Mutating a minibinder against a DjlA N-terminal domain-containing protein

The target was a co-chaperone DjlA N-terminal domain-containing protein from Pseudomonadota.

Target sequence: MIGALKALFEPARKGQPEVTEHQLHLAAATLLIETARADARQDGVEEAALTATLKRSLGLSEAELSALLAEANAQADAATSLYQFTRLINDHFTPARKQELIIDMWKVAYADGDLDKYEEHLIRRVAELIYVPHEDYIRAKLAMSRR

Starting binder: SSSSSSSRRRRRERIRRELLELIEEVREELEEQRDQGEDPEIVEAELEYLEDLREDFEEDFANPEEVSDRRIDFYADELQWLRRRARRRRRRRQ

This is the structural model for those sequences.
Amino acid sequence: MIGALKALFEPARKGQPEVTEHQLHLAAATLLIETARADARQDGVEEAALTATLKRSLGLSEAELSALLAEANAQADAATSLYQFTRLINDHFTPARKQELIIDMWKVAYADGDLDKYEEHLIRRVAELIYVPHEDYIRAKLAMSRR
Amino acid sequence: SSSSSSSRRRRRERIRRELLELIEEVREELEEQRDQGEDPEIVEAELEYLEDLREDFEEDFANPEEVSDRRIDFYADELQWLRRRARRRRRRRQ
């Protein structure tokens, strides 16, 4: 797990901001990458497209994305890696913070104006794993659809 | 025709027919819930998604023998998910 992500799970300090918006963007990107790997439908071409969209939509650097991909690819078992990360999210994130993650993922899915059904499927899988209610998942989709 | 070719064709046609029946089952339930005014934003979003799925399904299954098992599983999973959501809403109303 990269250092910027580890800070998300450290104990809160008095007088400190809770979590930065950029740290939430990194967590959303991690969830999408790990879920896509565990789903077994992603290939190298699809990974490159997802990576480009994540950079553009969430303002991630090339270095950050390379580090996330390298960490994910270092894991021998994609399902175990996904479970470990979603467990951290479930243990440490409030419902409001989880909702912000889902909104970020819909932002990625709508980045080029077309909704990709595969991306919608990935977001649904994440919402189930981190216990975001179906109603909130749908409302986030509607808020990001723009028209 | 050969027995293995005929058997494979019959299986693929059965799968197509079963998925079409599931699409229509989910559509009828969602339309009923829409008519009852139940969670209108959510039900309308689900109907829109179902129509998008149906359109892709019709295109893919124009040649059923060429559809991969992964695409079949994708459609089954999405349709069963929609059905579970719709059934839970109905039970809460009862």

Every structure and outcome here comes from prediction, and no affinity was measured.

The first candidate changed the binder's glutamate 41 to aspartate in helix 2 and phenylalanine 74 to tyrosine in helix 3. The starting design had no reliable docked position, so neither old residue had known partners. Should these mutations be adopted, the prediction went, the target would be held more weakly. A shorter acid and an added hydroxyl left the docking unresolved, and the start remained the incumbent.

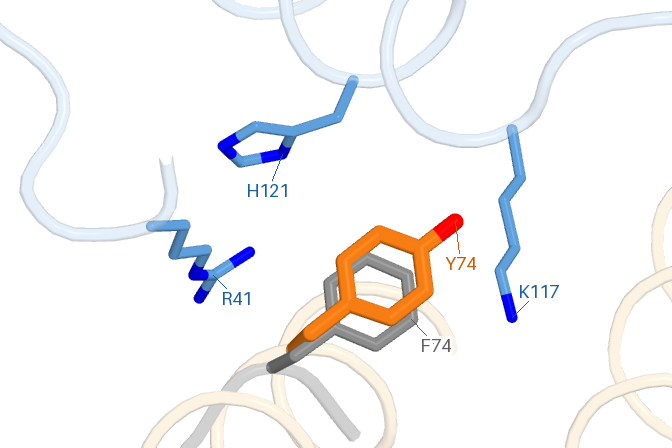
Phenylalanine 74 to tyrosine, with the old side chain gray, the new one orange, and target Arg41, Lys117 and His121 blue. These views use one predicted model apiece and draw its polar contacts as dashes; the text goes by what most predictions agree on, which may be fewer bonds.

Next came aspartate 73 to glutamate and phenylalanine 74 to tryptophan, neighbors in helix 3 with no established contacts. The change seemed to hurt predicted binding. The longer acid and larger ring produced no trustworthy complex from which to read a cause.

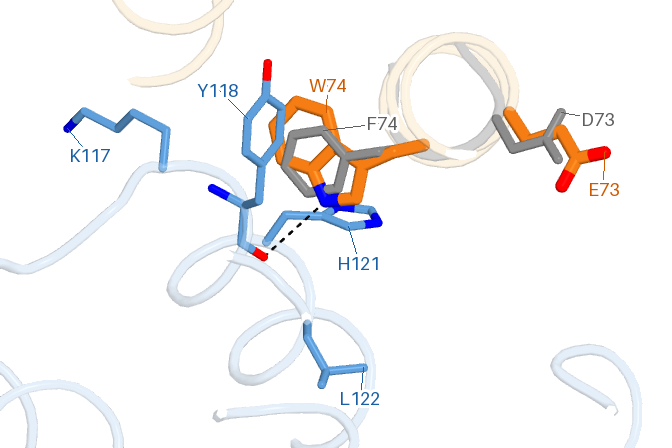
Phenylalanine 74 to tryptophan and aspartate 73 to glutamate near target Lys117, Tyr118, His121 and Leu122, with the old binder overlaid on the new pose.

Glutamate 41 to tyrosine and aspartate 52 to tryptophan replaced two helix 2 acids whose partners were unknown. A quick pass predicted weaker binding. Aromatic rings offer plenty of surface to bury, but these did not settle the binder onto a site.

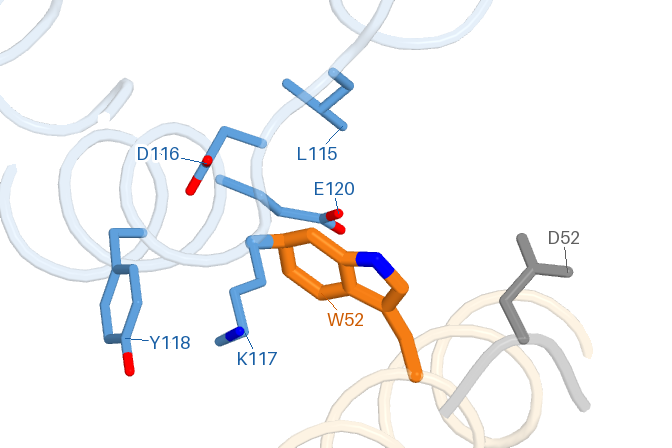
Aspartate 52 to tryptophan, with target Leu115, Asp116, Lys117, Tyr118 and Glu120.

Another candidate combined isoleucine 42 to tyrosine, in helix 2, with phenylalanine 74 to tyrosine, again without contacts to go on. With these adopted, the expected hold was weaker. Placement stayed uncertain, so the loss could not be traced to either ring.

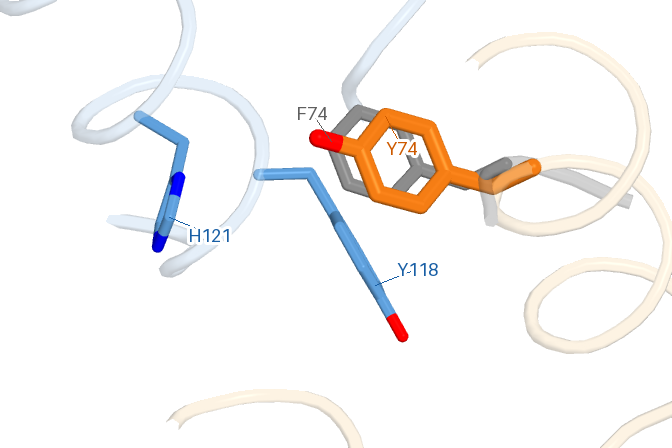
Phenylalanine 74 to tyrosine near target Tyr118 and His121, with the old binder overlaid on the new pose.

Alanine 45 to glycine and glutamate 46 to lysine altered adjacent helix 2 residues, neither yet placed against the target. The change seemed to hurt in the model, and docking remained unreliable. Glycine tends to loosen a helix and lysine reversed a charge, but either explanation was a guess.

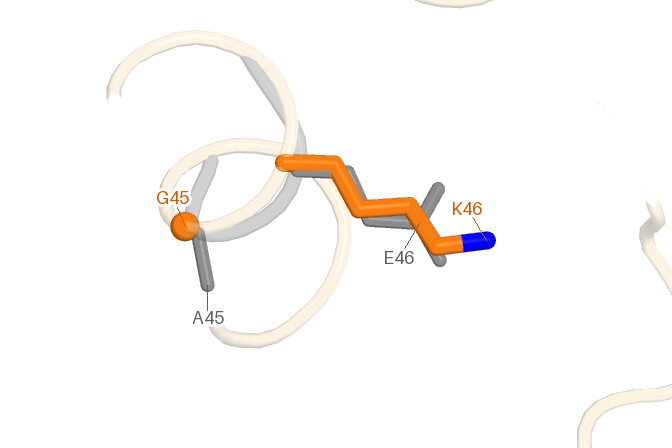
Glutamate 46 to lysine and alanine 45 to glycine, with the old binder overlaid on the new pose and no target residue close enough to draw.

Then came glutamate 41 to isoleucine and, in helix 3, arginine 85 to glutamine, replacing charged residues with no assigned partners. A first look predicted far better binding. The binder now docked convincingly, with its Ile41 grazing target Leu142 and its Gln85 resting against target His134. Isoleucine plausibly suited a leucine neighbor better than an acid did, and glutamine kept polarity without the charge. Those modest contacts hardly explained so large a gain, and neither mutation was tested alone. This became the incumbent.

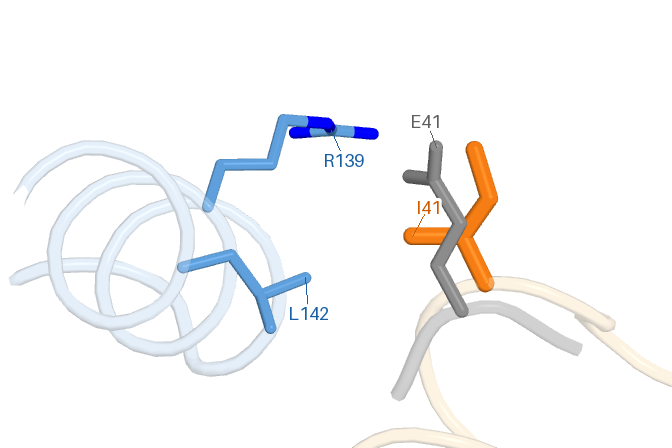
Glutamate 41 to isoleucine, with target Arg139 and Leu142.

On that background came glutamate 46 to tyrosine and glutamate 78 to glutamine. The binder's Glu46 had hydrogen-bonded to target His134. Its Glu78, in helix 3, had lain against and hydrogen-bonded to target His121 while forming a salt bridge with target Arg124. Should the pair be adopted, the predicted hold would be far weaker. The binder lost its defined position, possibly because polar anchors on both helices were disturbed together. Glutamine can still hydrogen-bond, but it cannot offer arginine a negative charge.

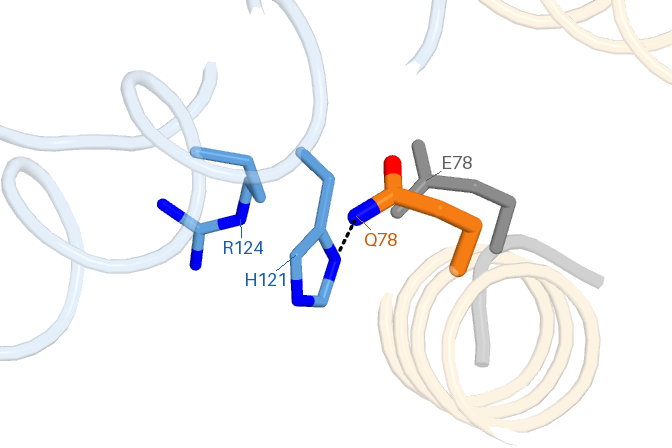
Glutamate 78 to glutamine, with target His121 and Arg124.

The next mutations were isoleucine 42 to methionine and glutamine 85 to asparagine. Ile42 had nestled against target Glu135 and Ile138, and Gln85 against target His134. The change seemed to hurt predicted binding badly, and no dependable complex remained. Flexible methionine may have held the patch less firmly than isoleucine, or the shorter asparagine may have fallen short of the histidine.

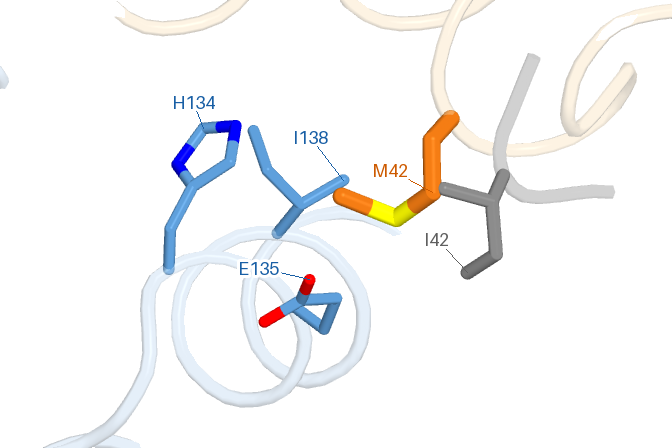
Isoleucine 42 to methionine, with target His134, Glu135 and Ile138.

Alanine 45 to valine came with glutamine 85 to threonine. The alanine had sat against target Leu142, the glutamine against target His134. On a quick pass, the pair seemed to hurt computed binding. Yet the binder's Val45 reached target Ile138 as well as Leu142, and Thr85 still met the histidine, so the contacts did not explain the decline. Both new side chains branch close to the backbone, which helices tolerate less well, and that may have been the cost.

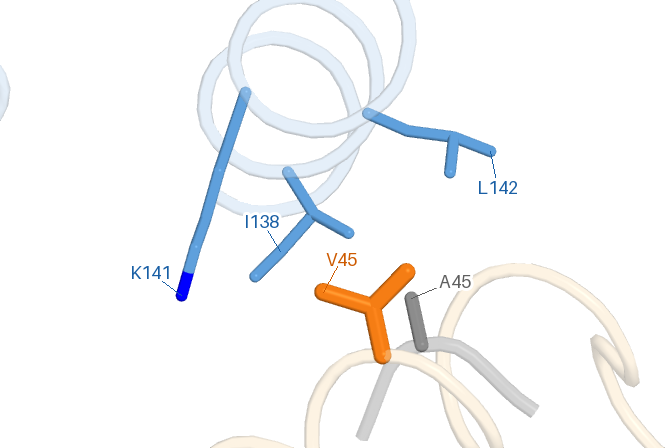
Alanine 45 to valine, with target Ile138, Lys141 and Leu142.

Arginine 71 to alanine and tryptophan 81 to tyrosine both fell in helix 3. Arg71 had been near the like-charged Lys117 of the target. Trp81 had covered target Arg124, His134 and Tyr137 and hydrogen-bonded to target Glu128. With these adopted, the target was predicted to be held more tightly. Ala71 just brushed target Tyr118, while Tyr81 lay against Arg124, Glu128 and His134 and hydrogen-bonded to that histidine. Relief of charge repulsion, a better-fitting ring, or both could have helped, even though binder Asp56 lost its salt bridge to target Lys117. This candidate became the incumbent.

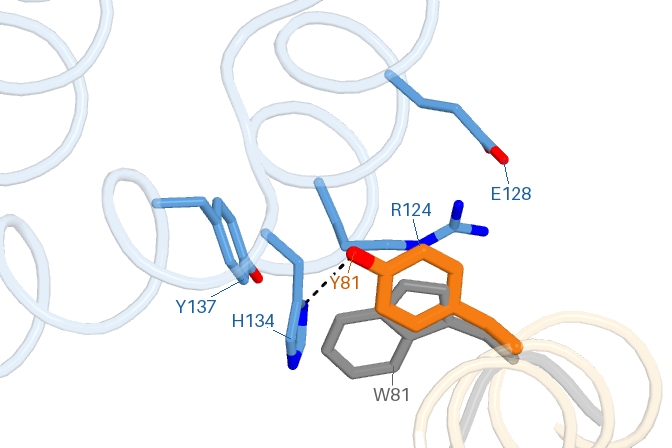
Tryptophan 81 to tyrosine, with target Arg124, Glu128, His134 and Tyr137.

Serine 3 to leucine and serine 7 to glutamate changed helix 1, where neither serine had lasting contact with the target. The change seemed to do essentially nothing to predicted binding. The replacements stayed out of the interface too, which probably explained the indifference, and they were not kept.

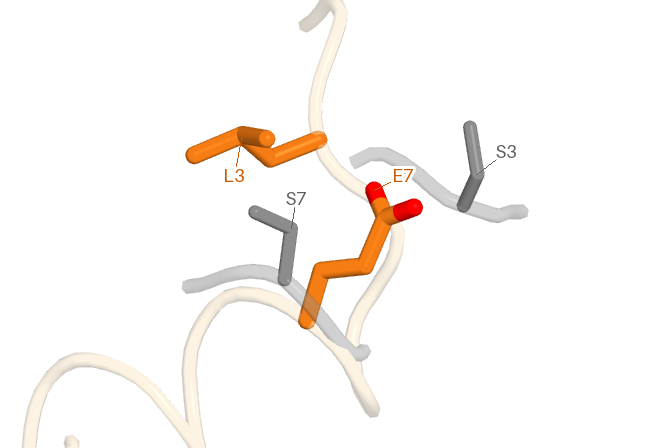
Serine 3 to leucine and serine 7 to glutamate, with the old binder overlaid on the new pose and no target residue close enough to draw.

Glutamate 46 to arginine was paired with tyrosine 81 to glutamate. Both old residues had hydrogen-bonded to target His134, and the tyrosine had also pressed against it and target Arg124 and Glu128. A quick pass predicted much poorer binding, and the docking became unreliable. The pair likely undid the grip on His134 from both helices, while putting an acid where a ring had sat beside the acidic Glu128.

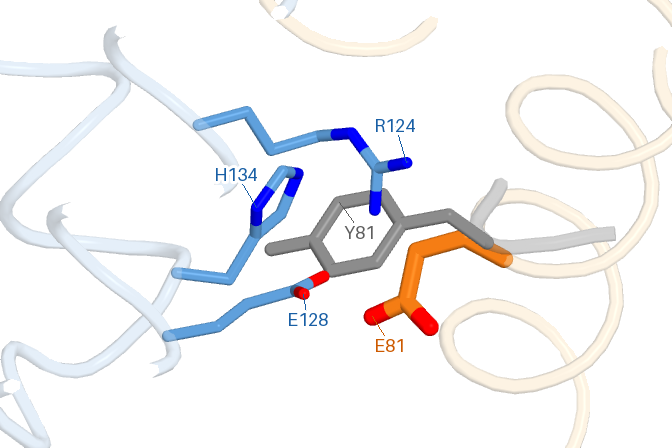
Tyrosine 81 to glutamate, with target Arg124, Glu128 and His134.

Next were phenylalanine 74 to alanine and glutamate 78 to proline. Phe74 had lain across target Lys117, Tyr118 and His121, and Glu78 had engaged target His121 and Arg124. Were these adopted, the modelled hold would be weaker. Ala74 retained only Tyr118, and Pro78 scarcely reached Arg124. Binder Arg70 also lost a salt bridge to target Asp39, and binder Tyr75 a hydrogen bond to target Lys117. Reduced packing, the missing acid and proline's tendency to disrupt helices were all plausible causes.

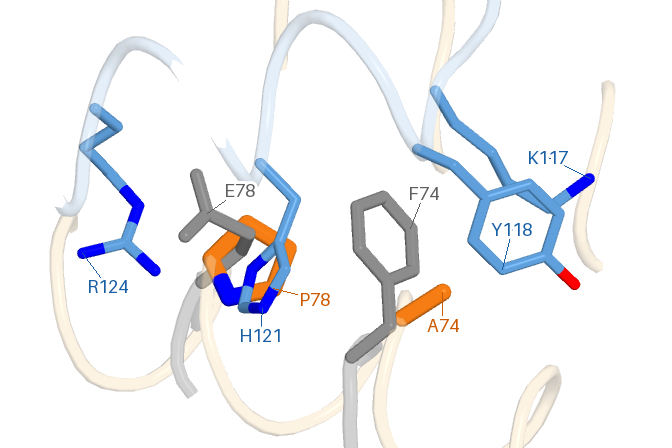
Phenylalanine 74 to alanine and glutamate 78 to proline, with target Lys117, Tyr118, His121 and Arg124.

Tyrosine 49 to glutamine came with phenylalanine 74 to valine. Tyr49, in helix 2, had leaned on target Glu120, and Phe74 on target Lys117, Tyr118 and His121. The change seemed to help predicted binding. Both smaller residues kept those partners, while binder Tyr75 settled against target Lys117 and binder Glu78 against target Arg124. In exchange, Tyr75 lost its hydrogen bond to Lys117, Glu78 its hydrogen bond to His121, and Arg70 its salt bridge to target Asp39. Valine may have allowed closer seating while covering more than alanine had, although polar glutamine beside an acid could equally have helped. This became the incumbent.

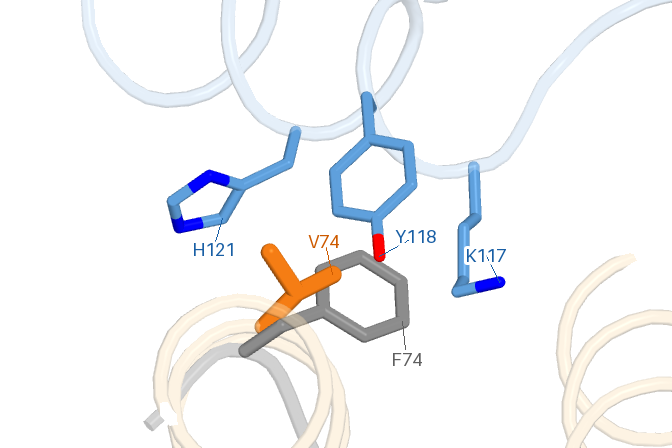
Phenylalanine 74 to valine, with target Lys117, Tyr118 and His121.

Isoleucine 42 to serine and glutamate 46 to arginine replaced the residues that had met target Glu135 and Ile138 and hydrogen-bonded to target His134, respectively. At first pass, the pair was predicted to hurt binding severely. No credible docking survived. Serine offers little nonpolar surface and arginine cannot accept a hydrogen bond as glutamate does, so helix 2 may have lost its footing at both spots.

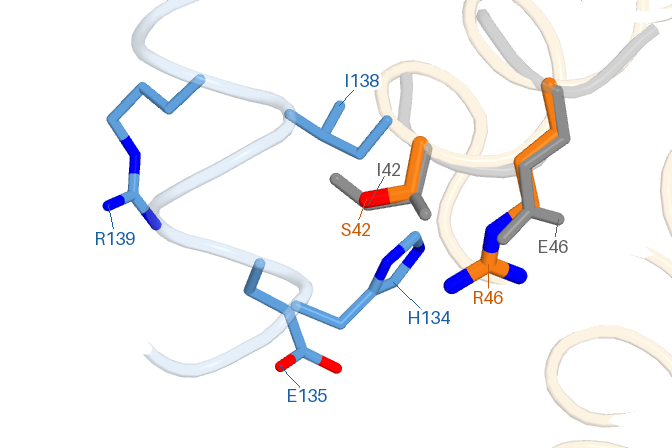
Isoleucine 42 to serine and glutamate 46 to arginine, with target His134, Glu135, Ile138 and Arg139.

Arginine 70 to asparagine was tried with alanine 71 to valine. Arg70, in helix 3, had hydrogen-bonded to the backbone of target Ala38 and rested on target Tyr118, while Ala71 had skimmed target Lys117 and Tyr118. Should these be adopted, the target was expected to be held about equally tightly. Asn70 made no persistent contact, and Val71 only grazed Tyr118. Target Lys117 traded packing with binder Val74 for packing with binder Leu53 and Asp56, suggesting an edge that could rearrange cheaply. The incumbent stayed.

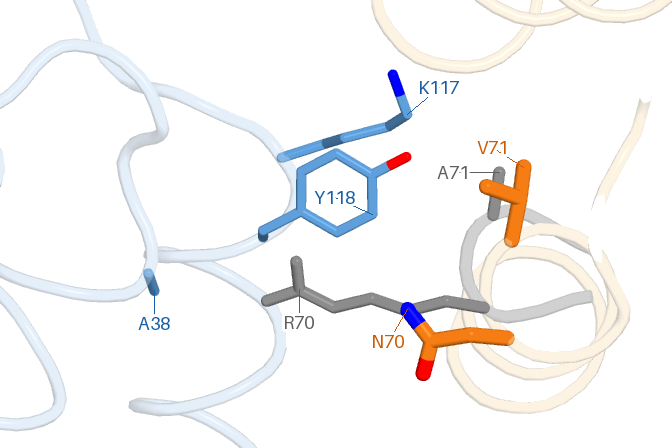
Arginine 70 to asparagine and alanine 71 to valine, with target Ala38, Lys117 and Tyr118.

Isoleucine 42 to phenylalanine was combined with aspartate 56 to serine. Ile42 had sat against target Glu135 and Ile138, and Asp56, in helix 2, had only just reached target Lys117. The change seemed to do little in the prediction. Phe42 kept both partners and added target Arg139, Ser56 hydrogen-bonded to Lys117, and binder Asp39 was no longer close to the like-charged target Glu135. The patch apparently accepted a rigid nonpolar ring, but the contacts did not reveal why no gain followed. Neither mutation was kept.

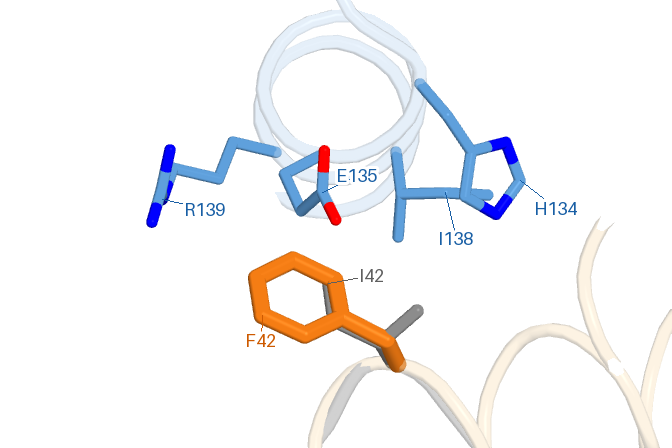
Isoleucine 42 to phenylalanine, with target His134, Glu135, Ile138 and Arg139.

Leucine 53 to lysine came with arginine 70 to alanine. Leu53, in helix 2, had lightly touched target Lys117, and Arg70 had engaged target Ala38 and Tyr118. On a quick pass, the pair seemed neutral for predicted binding. Lys53 formed a salt bridge with target Glu120, while Ala70 merely brushed Tyr118. Binder Ile42 gained packing against target Arg139 and binder Gln49 a hydrogen bond to target Lys141, but binder Glu78 came near the like-charged Glu120. Gains and losses may have cancelled, and the incumbent stood.

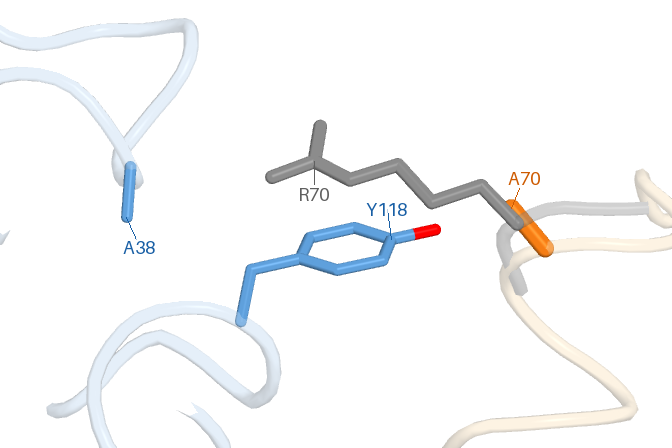
Arginine 70 to alanine, with target Ala38 and Tyr118.

The best design overall therefore carried glutamate 41 to isoleucine, tyrosine 49 to glutamine, arginine 71 to alanine, phenylalanine 74 to valine, tryptophan 81 to tyrosine and arginine 85 to glutamine. Its interface was confidently modelled, and its predicted binding was far better than the start's.

Final binder: SSSSSSSRRRRRERIRRELLELIEEVREELEEQRDQGEDPIIVEAELEQLEDLREDFEEDFANPEEVSDRAIDVYADELQYLRRQARRRRRRRQ

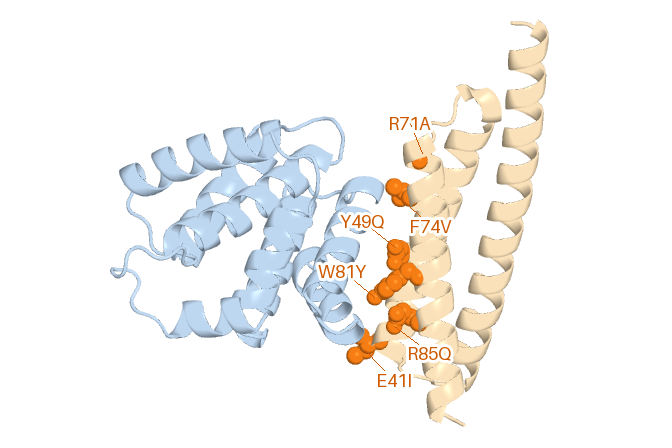
The whole final complex, with the target pale blue, the binder pale orange, and side chains that differ from the start as orange spheres.

The predictions favored a binder laying helices 2 and 3 across the target's helical surface from Lys117 to Leu142. On helix 2, they favored isoleucine or phenylalanine at 42 against target Ile138, a small alanine at 45 against Leu142, and nonpolar isoleucine at the peripheral position 41. Target His134 was surrounded by a hydrogen-bonding glutamate at binder position 46, tyrosine at 81 and glutamine at 85. Compact valine at 74 suited target Lys117, Tyr118 and His121, alongside glutamine at 49 against Glu120. Complementary charges completed the interface, with binder Asp77 and Glu78 facing target Arg124, and the never-mutated binder Asp60, Arg84 and Arg92 pairing with target Lys117, Glu128 and Glu135, respectively.

The predictions argued against replacing the acids at 46 or 78, shortening Gln85, putting an acid at 81, or keeping an arginine at 71 beside target Lys117. Arg70 and the serines tested in helix 1 looked dispensable, and extra contacts alone did not promise improvement. Since mutations always came in pairs, each preference for a single position remained an inference.